# Shaping a minibinder against a Fis family transcriptional regulator

The starting design was a 63-residue minibinder with a framework of β-strands and loops, and it could not be placed reliably on its target, a Fis family transcriptional regulator from a Deltaproteobacteria bacterium. All structures and binding outcomes here are predictions, with no affinity measurements behind them.

Target sequence: MGHRSFACALIVVAACGTDPSGPGGGDDDDNPGAGEPAELMGITGAHNAVRADVDVEGMTWNTALAALATGFIADCAFEHSSSNERMGVAGFDYIGENLFSSGGFQPTGAQVTDAWASEKADYDYDSNSCNGVCGHYTQIVWRDSTDLGCAVKECNGGYIVSCEYGPGGNFNGQRPY

Starting binder sequence: MKVKDLKKGDEITLNLPGSKETYTLLELKEEKDDDDDPQYLAIVKDSSGDEVAILFRPEQLVN

Here is the predicted structure of the unmutated complex.
Amino acid sequence: MGHRSFACALIVVAACGTDPSGPGGGDDDDNPGAGEPAELMGITGAHNAVRADVDVEGMTWNTALAALATGFIADCAFEHSSSNERMGVAGFDYIGENLFSSGGFQPTGAQVTDAWASEKADYDYDSNSCNGVCGHYTQIVWRDSTDLGCAVKECNGGYIVSCEYGPGGNFNGQRPY
Amino acid sequence: MKVKDLKKGDEITLNLPGSKETYTLLELKEEKDDDDDPQYLAIVKDSSGDEVAILFRPEQLVN
Repeated sequence: MGHRSFACALIVVAACGTDPSGPGGGDDDDNPGAGEPAELMGITGAHNAVRADVDVEGMTWNTALAALATGFIADCAFEHSSSNERMGVAGFDYIGENLFSSGGFQPTGAQVTDAWASEKADYDYDSNSCNGVCGHYTQIVWRDSTDLGCAVKECNGGYIVSCEYGPGGNFNGQRPY
Repeated sequence: MKVKDLKKGDEITLNLPGSKETYTLLELKEEKDDDDDPQYLAIVKDSSGDEVAILFRPEQLVN
């Protein structure tokens, strides 16, 4: 076989010896959710939308946290990992955790995030108190959490989702932001 | 028993192969999904006392 290399003539715009670079080239800012599994595509962005609503800086997907989440739900146990399993791992002193399950349908990353974030309606920021349960929401908006990683597993027609947060939040007596 | 009939303090068993534990209902919220169809968000306590979220369809049976 023949080897042919053709340069396409995109080069010549002008009669001119000017720089052919377009504006905006070389912008590689970020997909903060790069590495998400297809089943949870958009879950980082959904978290970051909730955080942006309260002026908290967004988080970035973390594959080590996702690997922890995968391991924690591998046997279809719908229970939190122990605090000891979440201390001093994946580069964090403490890792927070949110759990979700659905039966009979596969959740999207947006659905999972929205379910947890709906607890905002019960959270009173001024008193840092909750009428019911708010810990999933307060972890999502925890200002000092910088990274998340999540996993999903189908379990006998239902689904379990775990998200791990580094550094973990929800310290007693502290506001999330 | 239908999810809508659950009360705070009720025990729920899920058909998950890796877990046979019961969960205690802390809060049940009726919500709507993106298609305006009803769904139920249950916040429950696992056997360790930790909180988890479960999203149910309205017709779903538990226990």

Each variant was made from the working design, meaning the best one up to that point, and was judged against it.

## 1. Ile43→Val and Ile54→Val

Together, Ile43→Val in the binder's third strand and Ile54→Val in its fourth were predicted to diminish binding. Valine keeps the β-branching that suits a strand but offers less nonpolar surface. With neither design reliably docked, the loss could not be traced to a contact.

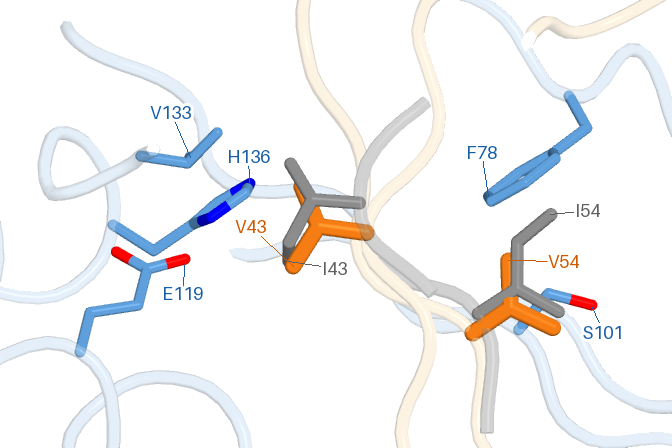
Ile43→Val and Ile54→Val, with old side chains in gray, new ones in orange, and target Phe78, Ser101, Glu119, Val133 and His136 in blue. Here and below, any dashes link polar atoms that lie close in one sampled model; the discussion ignores those that don't recur across predictions.

## 2. Asn15→Arg and Arg57→Asn

The variant carrying Asn15→Arg and Arg57→Asn was expected to be a weaker binder. It moved a positive charge from one binder loop to another without altering the net charge. Its placement remained uncertain, and neither replacement could be singled out.

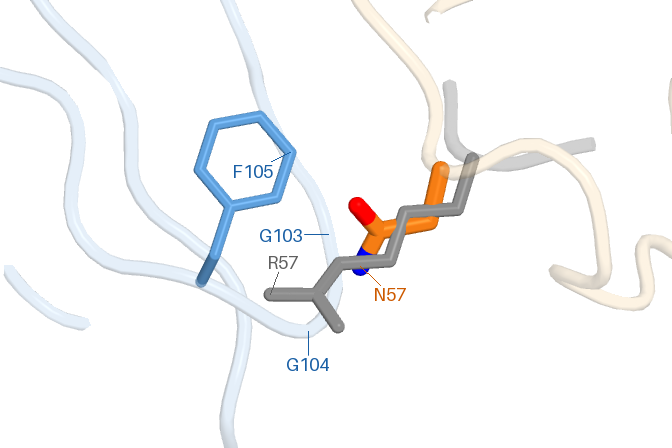
Arg57→Asn with target Gly103, Gly104 and Phe105.

## 3. Arg57→Val

On its own, Arg57→Val was predicted to be deleterious. A long, flexible, charged side chain in a binder loop became short and nonpolar, but there was no dependable model of the complex to show which property mattered.

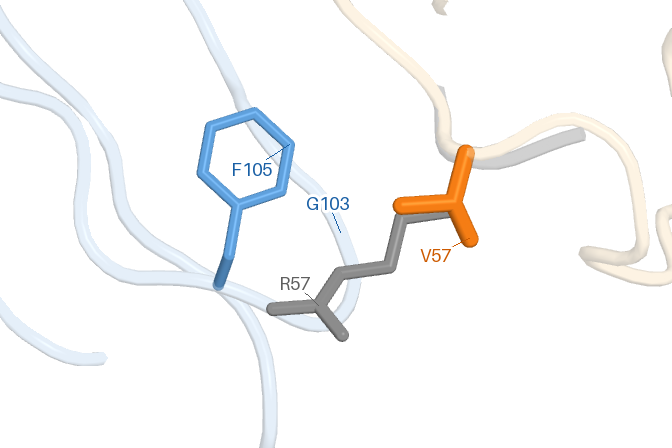
Arg57→Val with target Gly103 and Phe105, the old binder superimposed on the new pose.

## 4. Leu14→Glu and Leu41→Asp

Combining Leu14→Glu in a binder loop with Leu41→Asp in the third strand was predicted to destabilize the complex. Carboxylates are much costlier to bury than leucines, whether in a fold or at an interface. That may have contributed, although the docking was too uncertain to tell.

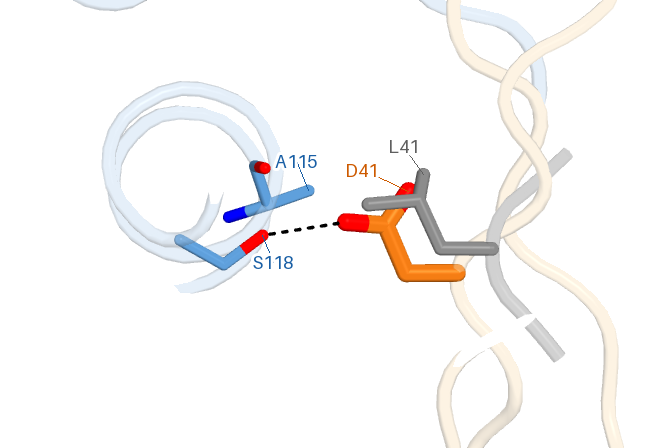
Leu41→Asp with target Ala115 and Ser118.

## 5. Gly18→Trp

The loop replacement Gly18→Trp was predicted to diminish binding. Glycine permits backbone angles that other residues adopt poorly, so a bulky tryptophan might have distorted this binder loop. No trustworthy contacts were available to test the idea.

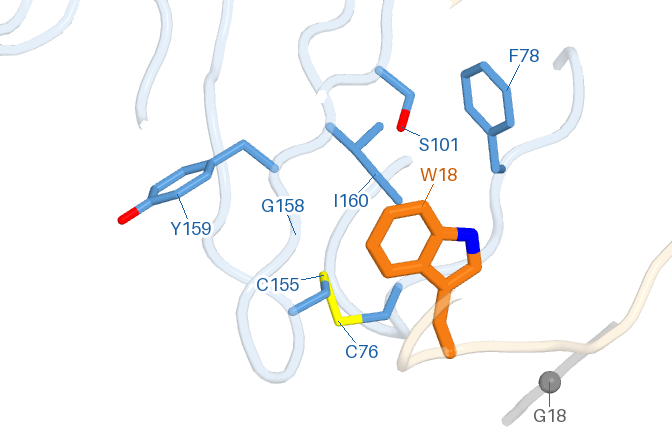
Gly18→Trp with target residues including Cys76, Phe78, Cys155 and Ile160, the old binder overlaid on the new pose.

## 6. Lys45→Arg and Arg57→Asn

Pairing Lys45→Arg in the binder's third strand with Arg57→Asn was predicted to be neutral, and the pair was not kept. The binding mode was still unresolved. Since variant 2 shared Arg57→Asn, its loss may have come from Asn15→Arg, unless the conservative change at position 45 masked a cost here.

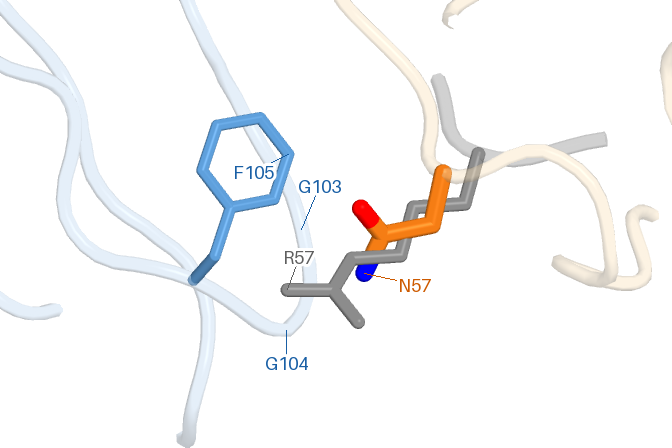
Arg57→Asn in this variant, alongside target Gly103, Gly104 and Phe105.

## 7. Leu41→Asn

With Leu41→Asn alone, the design was expected to be a weaker binder, and again it had no settled position on the target. Both polar residues tried at binder position 41, one charged and one neutral, had accompanied a loss, suggesting a preference for a nonpolar side chain.

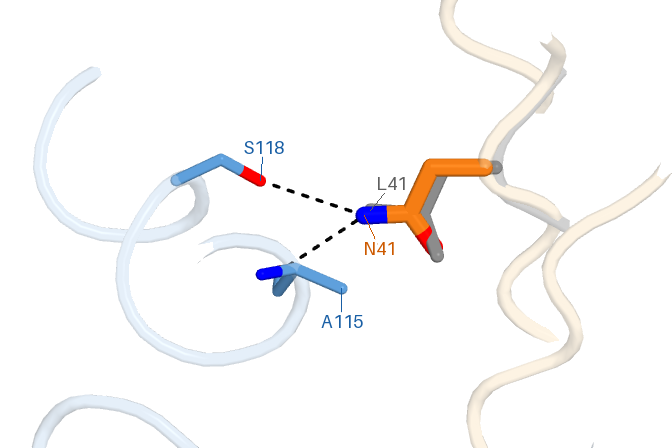
Leu41→Asn with target Ala115 and Ser118.

## 8. Glu51→Arg

Reversing a charge in the binder's fourth strand, Glu51→Arg, was predicted to destabilize the complex. The target's sequence is acidic overall, yet extra positive charge at this position did not help. Without a credible docking, the reason stayed open.

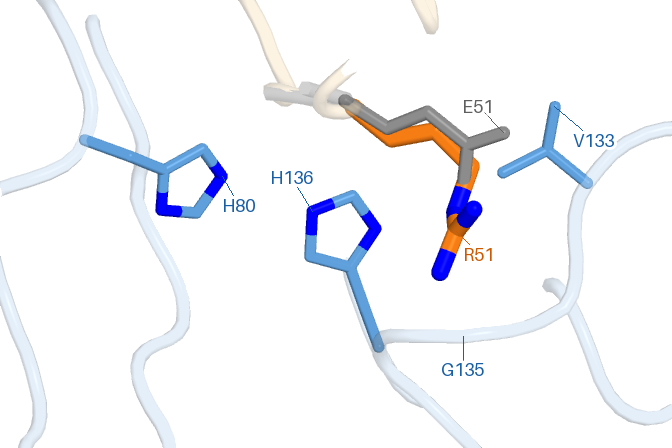
Glu51→Arg with target His80, Val133, Gly135 and His136.

## 9. Glu21→Asp and Tyr23→Met

Glu21→Asp in a binder loop and Tyr23→Met in the second strand were jointly predicted to be deleterious. One shortened an acidic side chain, and the other removed an aromatic ring and its hydroxyl. No reliable interface emerged to separate their effects.

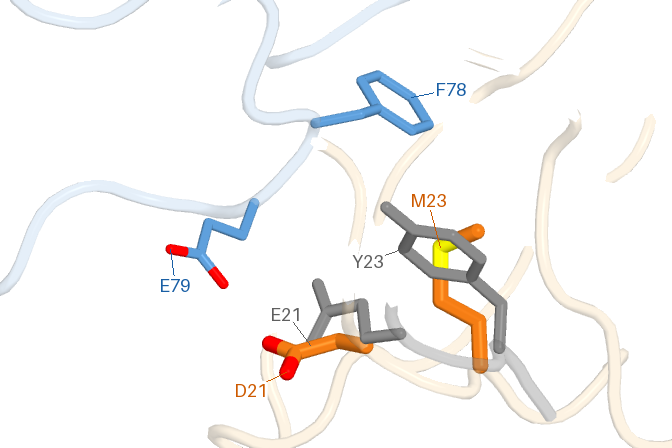
Glu21→Asp and Tyr23→Met with target Phe78 and Glu79.

## 10. Asp50→Ser

Asp50→Ser, in the binder's fourth strand, was predicted to be neutral. This negative charge appeared dispensable, but removing it did nothing to settle the binder on the target. The starting sequence remained the working design.

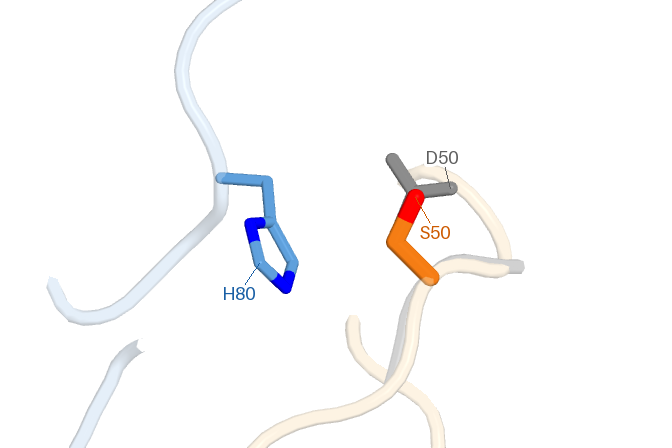
Asp50→Ser with target His80.

## 11. Glu31→Met

With Glu31→Met in the binder's second strand, the modelled interface improved greatly, and this variant became the working design. The binder now took up a well-defined position, with Met31 resting against Asp114 and Ala115 on a target helix.

A glutamate in the same place would have brought its carboxylate near that of target Asp114. Methionine has similar reach, carries no charge and can lie against an alanine methyl group. The gain therefore probably combined relief of repulsion with nonpolar packing.

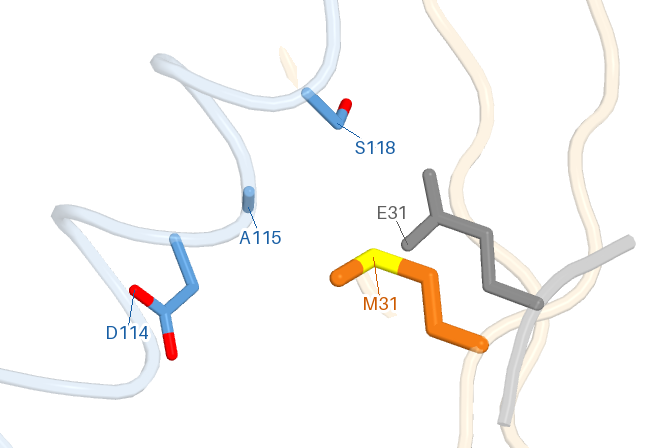
Glu31→Met with target Asp114, Ala115 and Ser118.

## 12. Asp46→Glu

Asp46→Glu, in the third strand, was predicted to boost binding and was carried forward. The binder's aspartate had only grazed target loop residues Glu79 and His80. Glutamate, one methylene longer, lay against both and hydrogen-bonded to the His80 backbone. Elsewhere, binder Gly18 gained a main-chain hydrogen bond with target Cys76.

The extra reach also put Glu46 close to the negative charge of target Glu79, but the new interactions apparently outweighed that cost.

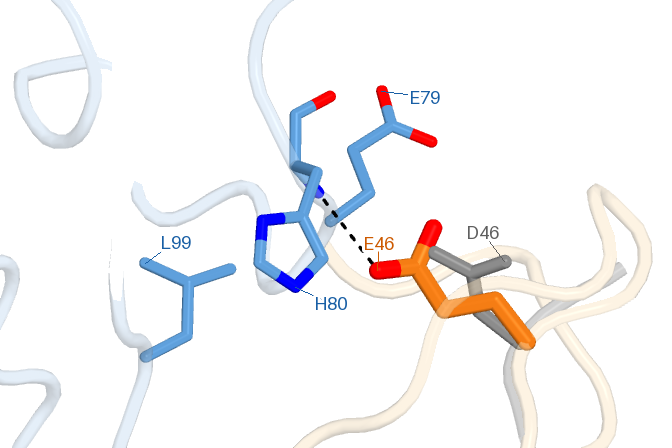
Asp46→Glu with target Glu79, His80 and Leu99.

## 13. Leu55→Gly and Arg57→Ala

The modelled interface deteriorated sharply with Leu55→Gly in the fourth strand and Arg57→Ala in the following loop. Binder Leu55 had nestled against target Phe100 and Phe105, and Arg57 had also leaned on Phe105. Neither small replacement touched these rings.

Gly55 kept the main-chain hydrogen bond to target Ser101, both new residues bonded to the backbone of Gly103, and Ala57 met Gly104. Binder Gln39 also picked up Phe105. Farther away, however, binder Leu26 and Glu46 lost their packing against target Val133 and His80, and Lys29 lost its salt bridge to target Asp122. Extra backbone bonds seemingly could not make up for the lost side-chain contacts, and the pair was dropped.

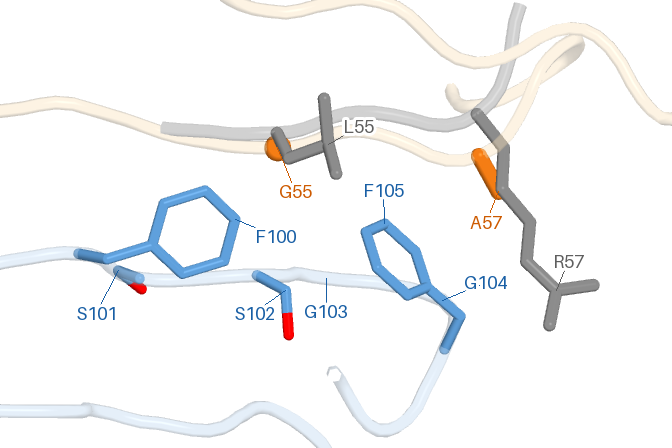
Leu55→Gly and Arg57→Ala with the target segment from Phe100 to Phe105.

## 14. Gln39→Met and Asp50→Glu

Gln39→Met in the third strand and Asp50→Glu in the fourth were together predicted to stabilize the complex, and both entered the working design. Binder Gln39 had merely brushed target Phe105 and Gln111, whereas methionine settled against Phe105. Position 50 contacted target His80 before and after.

A thioether suits an aromatic neighbour, making Met39 a plausible contributor, though no variant isolated it. The gain came despite the loss of binder Lys29's hydrogen bond to the target Ser118 backbone, and of packing by Leu26 and Glu46 against target Val133 and His80.

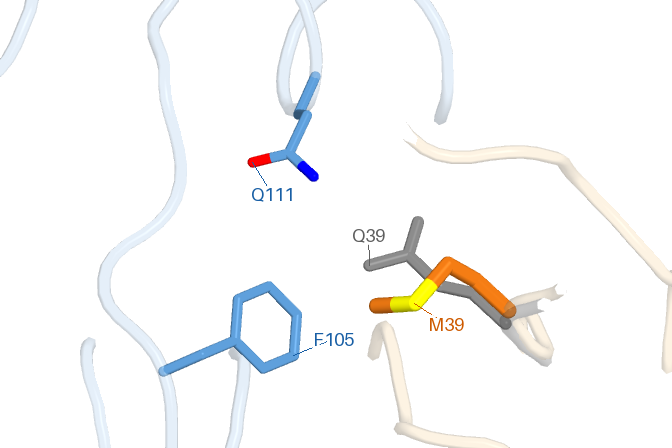
Gln39→Met with target Phe105 and Gln111.

## 15. Leu14→Gly and Met31→Trp

The variant with Leu14→Gly and Met31→Trp was expected to be a far weaker binder and was set aside. Tryptophan met the same target helix residues as methionine in this comparison: Asp114, Ala115 and Ser118.

The contacts changed around the binder loop instead. Leu14 had rested on target Phe78, while glycine made no lasting contact. Binder Leu16 also came off Phe78, and Pro17 left target Cys76 and Asn156 and met Gly158. This suggested that Leu14 helped seat the whole loop, although a penalty from the bulky tryptophan could not be excluded.

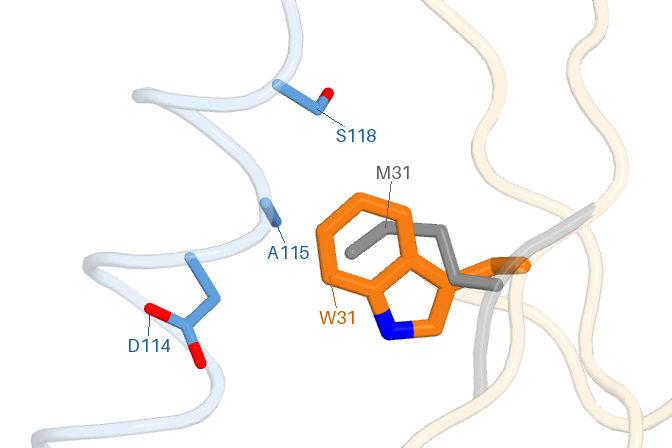
Met31→Trp with target Asp114, Ala115 and Ser118.

## 16. Asn15→Asp and Val44→Ala

Asn15→Asp in that loop and Val44→Ala in the third strand were predicted to be beneficial as a pair, and both were kept. Binder Asp15 retained a hydrogen bond to target Asn156, though the additional bond from its backbone disappeared. Neither valine nor alanine at position 44 engaged the target consistently.

These local contacts did not explain the gain. A subtle reseating might have, since binder Lys29 regained its bond to the target Ser118 backbone and Glu46 again lay against target His80.

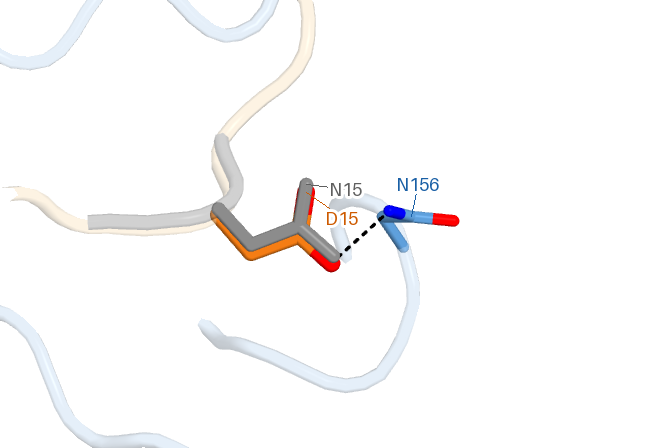
Asn15→Asp with target Asn156.

## 17. Glu21→Arg and Leu55→Met

Taken together, Glu21→Arg and Leu55→Met were predicted to be neutral, leaving the working design unchanged. In the binder loop, Arg21 turned a like-charge approach to target Glu79 into a salt bridge. In the fourth strand, Met55 preserved leucine's contacts with target Phe100, Phe105 and the Ser101 backbone.

Binder Met31 also reached target Ser118. Against that, Glu46 came near the charge of target Glu79, Leu16 left target Ile160, and Gly18 lost its bond to target Cys76. The gains and losses may simply have cancelled.

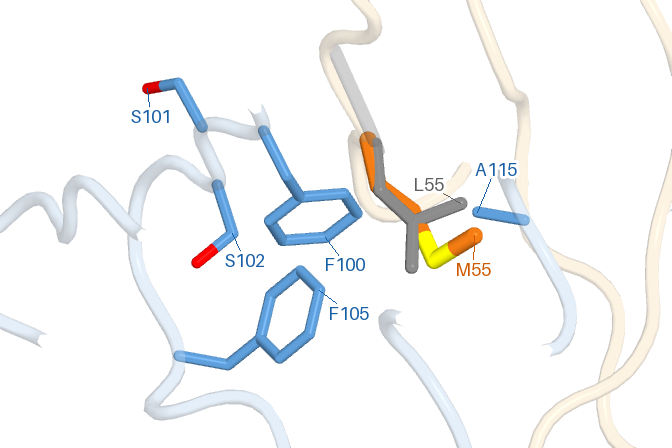
Leu55→Met with target Phe100, Ser101, Ser102, Phe105 and Ala115.

## 18. Asp33→Phe

The modelled interface was about as good with Asp33→Phe, in the binder's second strand, as without it, so the replacement was not adopted. Phenylalanine lay against target Gln111, which aspartate had scarcely reached, and binder Met31 added contact with target Ser118. Covering a polar glutamine perhaps offered a large hydrophobic ring little benefit.

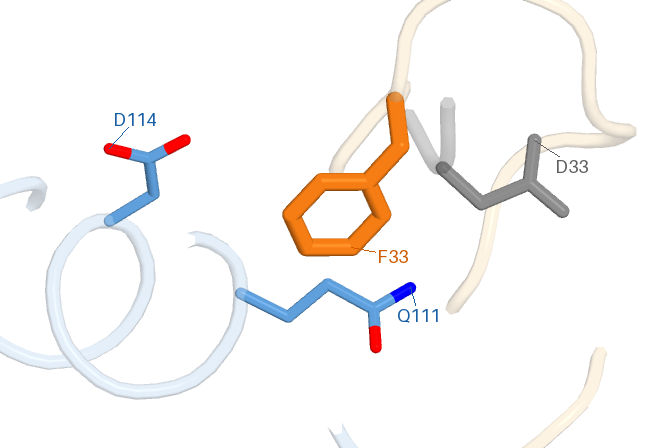
Asp33→Phe with target Gln111 and Asp114.

## The resulting design and what the target wants

The best design overall was variant 16, which carried Asn15→Asp, Glu31→Met, Gln39→Met, Val44→Ala, Asp46→Glu and Asp50→Glu. It had a confidently modelled interface and was expected to be a far stronger binder than the starting design.

Final binder sequence: MKVKDLKKGDEITLDLPGSKETYTLLELKEMKDDDDDPMYLAIAKESSGEEVAILFRPEQLVN

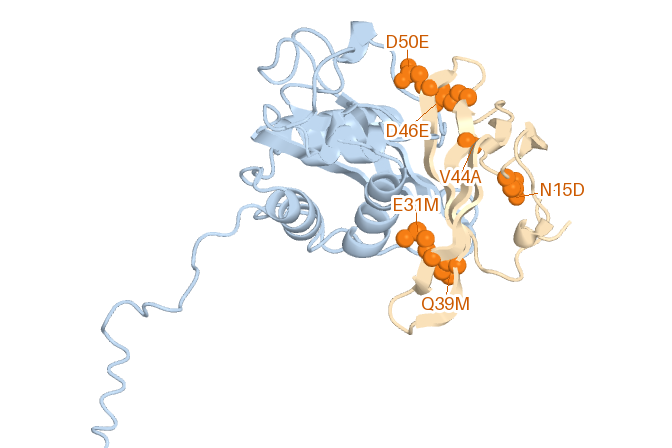
The final complex, with the target in pale blue, the binder in pale orange, and side chains that differ from the start as orange spheres.

The predictions favored a binder that paired a strand with the target and surrounded that pairing with nonpolar side chains. Binder Ala53 and Leu55 supplied the main-chain bonds to the target strand at Leu99 and Ser101. Target Phe78 was covered by binder Leu14, Leu16, Tyr23, Val52 and Ile54, while target Phe105 was met by Met39, Leu55 and Arg57. Both rings appeared to need substantial side chains against them: each of the two largest predicted losses included changing one of these leucines to glycine.

Facing the target helix at Asp114 and Ala115, the predictions favored uncharged, nonpolar residues, with methionine at binder position 31 giving the clearest single gain and leucine preferred at 41. Polar contacts completed the site. Binder position 46 did better with glutamate's reach to the target His80 backbone, Lys29 paired with target Asp122, and Asp15 bonded to target Asn156.

The choices to avoid, on these predictions, were glutamate at binder position 31, polar residues at 41, tryptophan at 18, arginine at 51, valine at 57, and any stripping of side chains from the target's phenylalanines. An added salt bridge or aromatic contact did not guarantee a predicted gain, so each was best judged by what happened across the whole interface.